User: The target is electron transfer flavoprotein beta subunit lysine methyltransferase-like isoform X3, from Neoptera.

Target sequence: MLCTTAKGSRLRHLIQQHTEVSRDHLTPEIALHLITPSCELWECKDQAQVPFSDPYWAFYWPGGQAVARYLLDNPKTVCGFHVLDVGSGSGACAIAAAKAGAQSVTANDIDPVAGEAILLNCSLNQVNVNVSLNDIIGNTCFEWDIILLGDVLYDTEFAQRLQPWIKSLQNAGKTIFVGDPGRHAMNVIPKGNLQLLATYSLPPQTNLENRGFSTAFVWKIL

Starting binder: SRKLKKKYLKELKDQLQKVIELARKYKKASDDKKKKYLKELKEAVKEFFKLAKEYEKLFPDSADRIDPYLILVDRIMQKFLPEELNQ

Reply: The structures are modeled, and every effect on binding is a prediction rather than a measurement.

User: What happens on changing the binder's glutamate 21 to tyrosine?

Reply: Glu21 only grazes the target's Gln49. Predicted binding is about the same, so the parent sequence stays. Tyr21 finds no lasting partner for its ring.

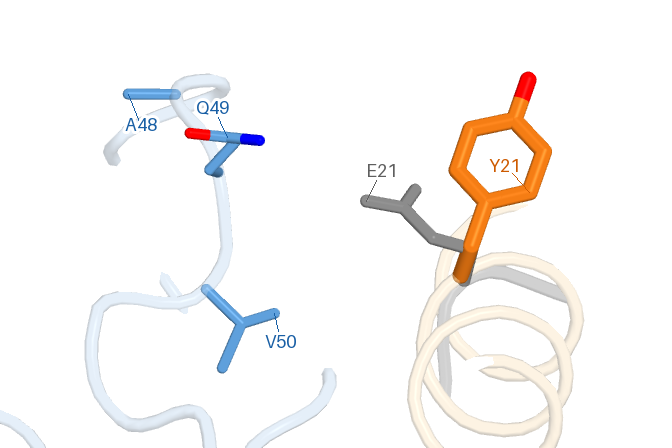
Glutamate 21 (gray) to tyrosine (orange), with target Ala48, Gln49 and Val50 (blue). In every panel, a dashed line is a polar contact in that particular model; some don't hold up in repeat predictions, and the text doesn't count them.

User: And lysine 5 to histidine?

Reply: Lys5 forms salt bridges with target Asp155 and Glu157. Expected affinity is similar, and the change is dropped. His5 makes no stable contact and binder Arg2 also leaves target Glu157, suggesting these charge pairs contribute little.

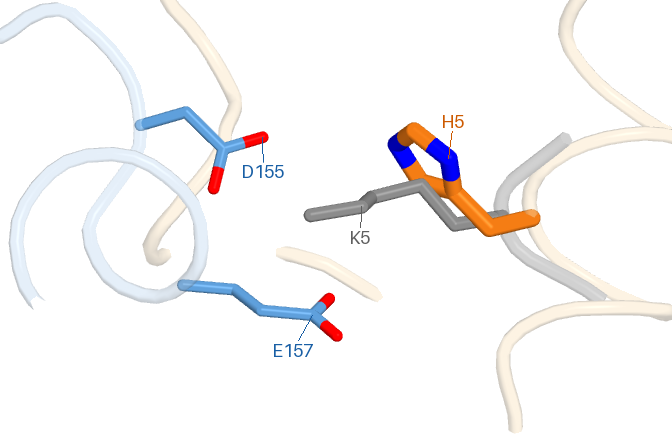
Lysine 5 to histidine, with target Asp155 and Glu157.

User: What about isoleucine 71 to proline?

Reply: Ile71, in helix 4, rests against target Phe59, Trp61, Glu209 and Arg211. Predicted binding is weaker, so isoleucine stays. Pro71 reaches only Phe59 and, lacking a backbone amide hydrogen, may also distort the helix.

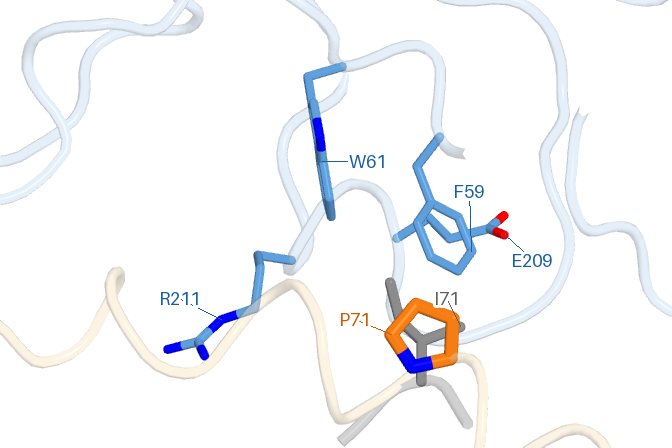
Isoleucine 71 to proline, with target Phe59, Trp61, Glu209 and Arg211.

User: Suppose we combine lysine 13 to alanine, glutamate 21 to lysine, aspartate 64 to glutamate and leucine 72 to glutamine?

Reply: Lys13 skims target Ser53 and Asp54, Glu21 grazes Gln49, Asp64 pairs with Arg183, and Leu72 touches Leu41 and Phe59. This variant is a poorer predicted binder and is discarded. Ala13 touches target Ser53, Lys21 hydrogen-bonds to Gln49 and Glu64 adds Arg211, but Gln72 loses Phe59. A polar amide on a hydrophobic patch may be the cost, though no change is isolated.

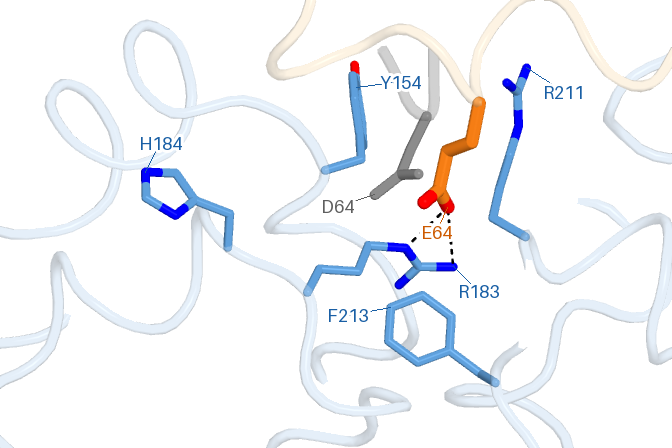
Aspartate 64 to glutamate, with target Arg183 and Arg211.

User: How does arginine 75 to tyrosine fare?

Reply: Arg75, in helix 4, hydrogen-bonds to the target backbone at Ile35 and Thr36, touches Pro37 and pairs with Glu209. The change is expected to enhance affinity and enters the parent sequence. Tyr75 lies against target Ile35, Thr36, Pro37, Phe59 and Leu208 and hydrogen-bonds to Glu209. Its ring probably suits this largely nonpolar surface, while its hydroxyl preserves a polar link.

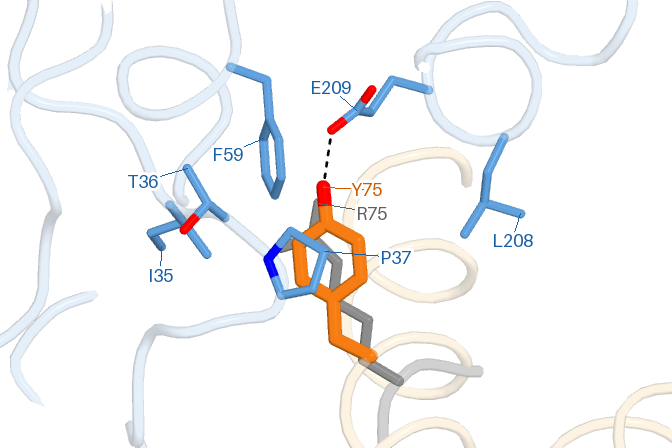
Arginine 75 to tyrosine, with target Ile35, Pro37, Phe59 and Glu209.

User: What about alanine 63 to tyrosine, leucine 70 to aspartate, isoleucine 71 to valine and phenylalanine 80 to methionine?

Reply: Ala63 has no regular partner; Leu70 meets target Arg211, Ile71 meets Phe59, Trp61 and Glu209, and Phe80 meets Trp42. Predicted binding is far weaker, and none is kept. The complex cannot be modeled reliably, so contacts offer no explanation, though reduced hydrophobic packing along helix 4 is plausible.

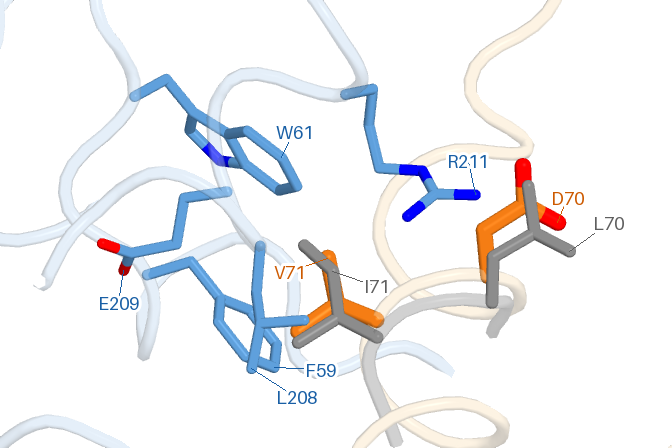
Isoleucine 71 to valine and leucine 70 to aspartate, with target Phe59, Trp61 and Arg211.

User: And proline 68 to phenylalanine?

Reply: Pro68 begins helix 4, against target Tyr56, Phe59 and Trp61. The change is expected to reduce affinity, so proline remains. Phe68 trades Tyr56 for target Asp54 and Pro55, and binder Asp64 loses its salt bridge. The larger ring may fit this aromatic cluster poorly.

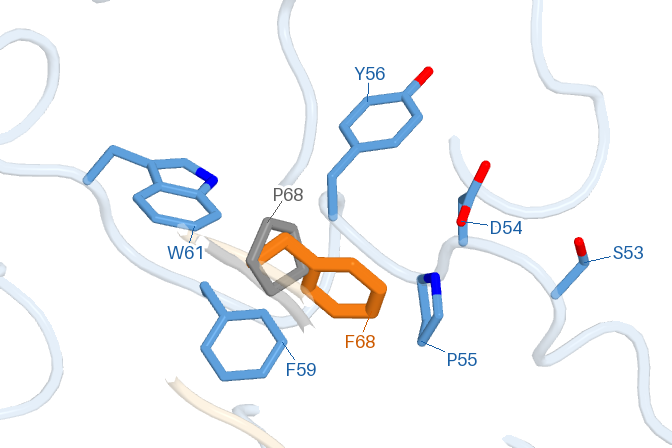
Proline 68 to phenylalanine, with target Tyr56, Phe59 and Trp61.

User: What does aspartate 61 to serine do?

Reply: Binder Asp61, in helix 3, hydrogen-bonds to target Thr156 and His184. Predicted binding holds level, and the parent sequence stands. Ser61 retains the backbone bonds to Thr156, so the lost His184 bond seems dispensable.

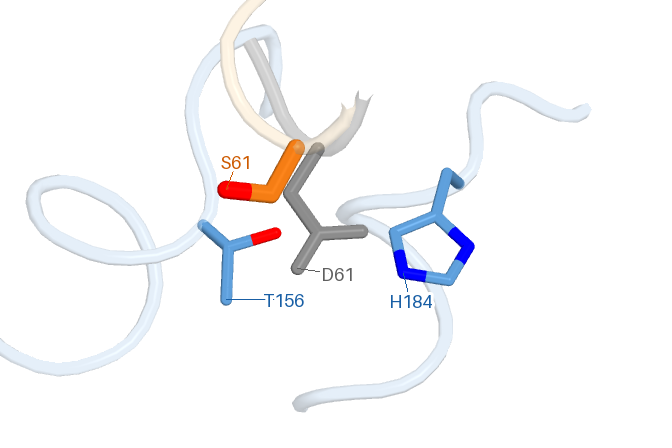
Aspartate 61 to serine, with target Thr156 and His184.

User: And isoleucine 66 to proline?

Reply: Ile66, in the loop before helix 4, just brushes target Tyr56. This variant is a better predicted binder and becomes the parent sequence. Pro66 nestles against target Tyr56, Trp61, Tyr154 and Arg183. Its rigid ring may shape the loop to fit that aromatic surface.

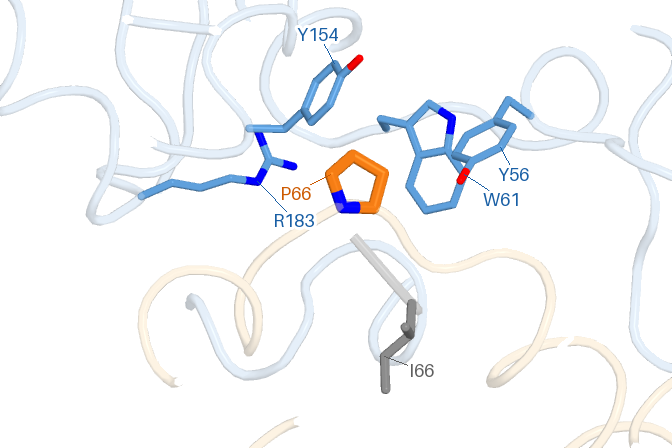
Isoleucine 66 to proline, the old binder overlaid on the new pose, with target Tyr56, Trp61, Tyr154 and Arg183.

User: How about glutamine 17 to glutamate?

Reply: Gln17, in helix 1, skims target Gln47 and Ser53. Expected affinity hardly moves, so glutamine stays. Glu17 only grazes target Val50, probably too lightly to matter.

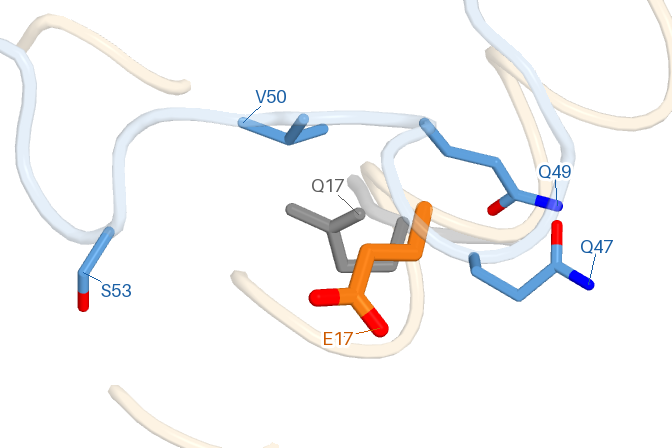
Glutamine 17 to glutamate, with target Gln47, Val50 and Ser53.

User: What of isoleucine 20 to methionine, arginine 65 to histidine, aspartate 67 to histidine and leucine 72 to methionine?

Reply: Ile20 brushes target Trp42 and Gln47, loop residues Arg65 and Asp67 both engage target Arg211, and Leu72 touches Ile35, Leu41 and Phe59. Predicted binding is stronger, and all four join the parent sequence. Met20 reaches target Leu41 and Cys44, while Met72 keeps Ile35 and Leu41. His65 settles against target Tyr56, Trp61, Tyr154 and Arg183, and His67 touches Tyr56 and hydrogen-bonds to Asp54. Histidine rings may suit this mixed aromatic and polar surface, but no single change can be credited.

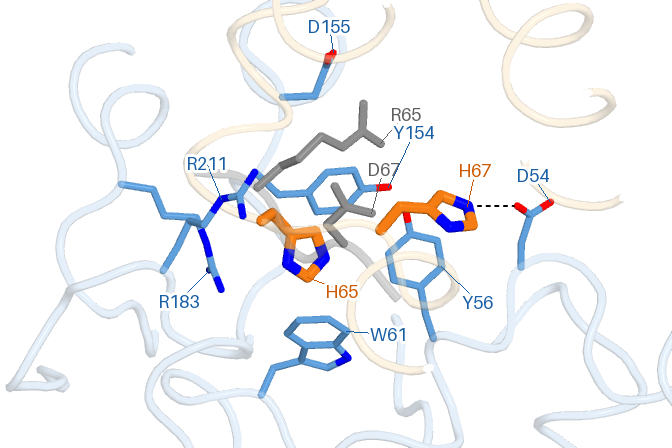
Arginine 65 and aspartate 67 to histidine, with target Asp54, Tyr56, Trp61 and Tyr154.

User: And lysine 13 to tyrosine, aspartate 61 to leucine, histidine 65 to phenylalanine and proline 66 to tyrosine?

Reply: Lys13 touches target Gln49, Asp61 meets Asp155 and Thr156, His65 occupies the aromatic patch, and Pro66 now meets Trp61 and Arg211. Together the changes are expected to reduce affinity and are dropped. Tyr13 moves to target Ser53, Leu61 to His184, and Phe65 touches only Tyr154 and Asp155, while Tyr66 has no consistent partner. A disturbed loop fit is one possible cause.

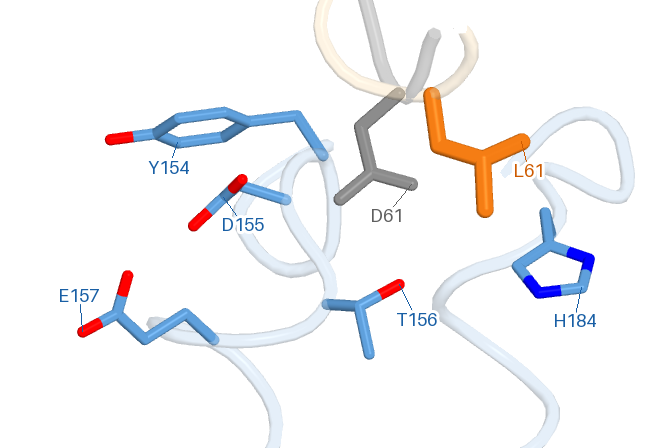
Aspartate 61 to leucine, with target Asp155, Thr156 and His184.

User: What about glutamate 11 to lysine?

Reply: Glu11, in helix 1, has no stable target contact. Predicted binding is essentially unchanged, and glutamate stays. Lys11 has none either, which likely explains why reversing the charge is tolerated.

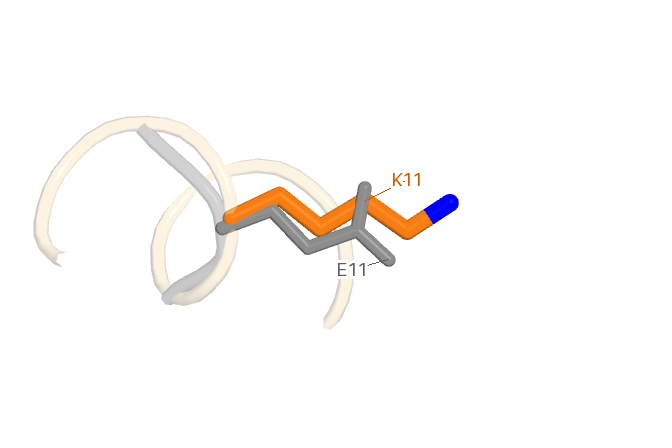
Glutamate 11 to lysine, with no target residue close enough to draw.

User: And tyrosine 69 to arginine?

Reply: Tyr69, in helix 4, lies on target Asp54 and Pro55, hydrogen-bonding to the Asp54 backbone. The result is a poorer predicted binder, so tyrosine remains. Arg69 gains a salt bridge to Asp54 and a bond to the target's Ser53 backbone, but the ring's packing disappears, as does some by binder His67 and Met20. Charge pairing apparently cannot compensate.

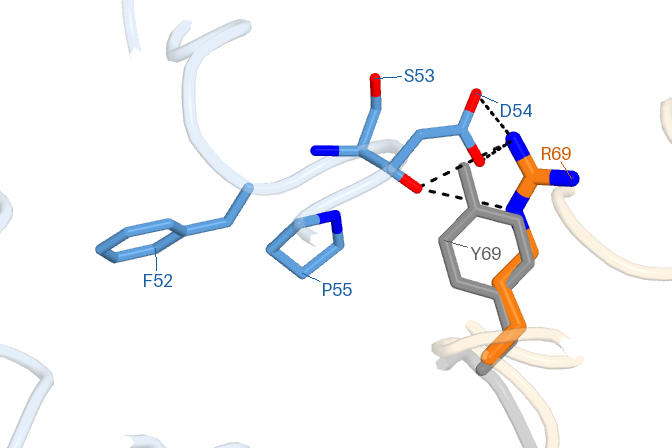
Tyrosine 69 to arginine, with target Ser53, Asp54 and Pro55.

User: How does lysine 79 to glutamate do?

Reply: Lys79, in helix 4, leans on target Trp42. Expected affinity is comparable, and lysine stays. Glu79 makes the same contact, suggesting the carbon chain matters more than the charge.

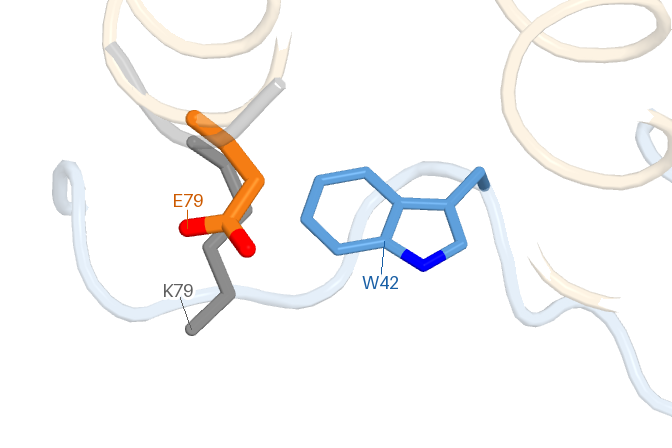
Lysine 79 to glutamate, with target Trp42.

User: And glutamate 56 to glutamine?

Reply: Binder Glu56, in helix 2, forms a salt bridge with target Arg211. With predicted binding about equal, the parent sequence stands. Gln56 loses that bridge, which therefore seems to add little.

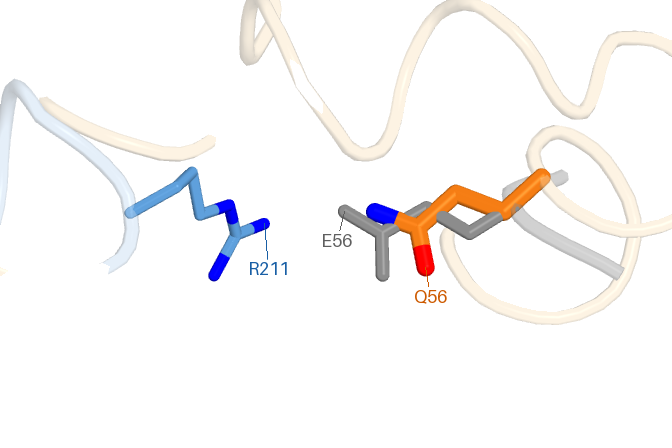
Glutamate 56 to glutamine, with target Arg211.

User: Suppose we combine methionine 20 to isoleucine, proline 66 to isoleucine, histidine 67 to asparagine and proline 68 to methionine?

Reply: Met20 touches target Leu41 and Cys44; Pro66 meets Trp61 and Arg211; His67 meets Asp54 and Tyr56; and Pro68 meets Pro55, Tyr56 and Phe59. Predicted binding is weaker, so none carries forward. The binder shifts: Ile20 moves to target Trp42 and Val50, Asn67 to Arg211, Met68 adds Asp54 and Trp61, and Ile66 disengages. Removing both prolines may loosen the loop, though the individual effects cannot be separated.

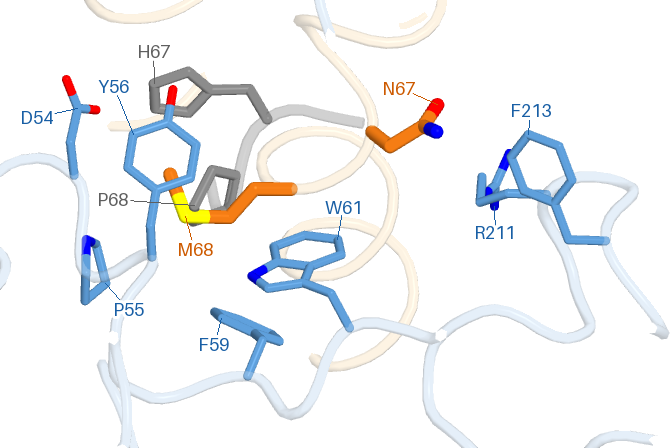
Proline 68 to methionine and histidine 67 to asparagine, with target Asp54, Tyr56, Trp61 and Arg211.

User: What about glutamine 78 to arginine?

Reply: Gln78, in helix 4, grazes target Pro37. Predicted binding is much the same, so glutamine stays. Arg78 also reaches target Gln205 and Leu208, but apparently too faintly to help.

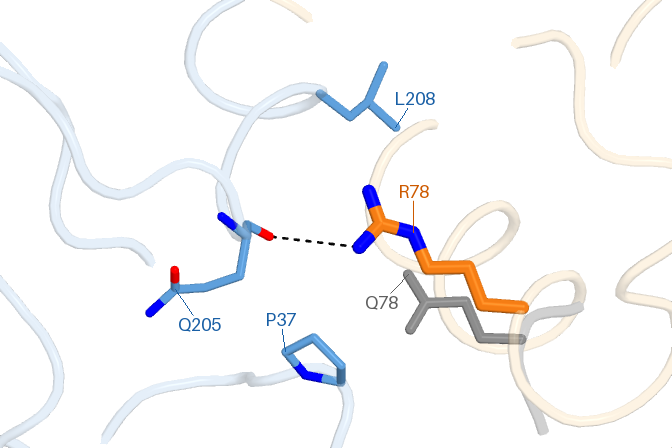
Glutamine 78 to arginine, with target Pro37, Gln205 and Leu208.

User: Which design is best overall, and what does this target want?

Reply: The best carries Met20, His65, Pro66, His67, Met72 and Tyr75, and is a far better predicted binder than the start.

Final sequence: SRKLKKKYLKELKDQLQKVMELARKYKKASDDKKKKYLKELKEAVKEFFKLAKEYEKLFPDSADHPHPYLIMVDYIMQKFLPEELNQ

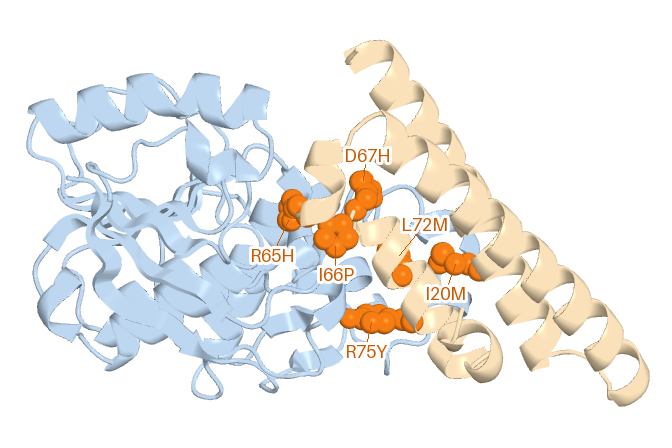
The final complex, with the target pale blue, the binder pale orange and the changed side chains as orange spheres.

The predictions favor close packing by helix 4 and the loop before it. In the binder, they favor compact prolines at 66 and 68, isoleucine at 71 against target Phe59 and Trp61, and tyrosine over arginine at 69 and 75, where the rings cover target Pro55 and Pro37 respectively. Histidines at 65 and 67, near target Tyr56, and methionines at 20 and 72, on target Leu41, are supported only as a group.

They disfavor proline at 71 and a bulky ring at 68. Less certainly, since those changes come in combinations, they disfavor polar residues at 70 and 72 and bulk at 66. Salt bridges from binder positions 5 and 56, and charge changes at 11, 17, 78 and 79, make little predicted difference.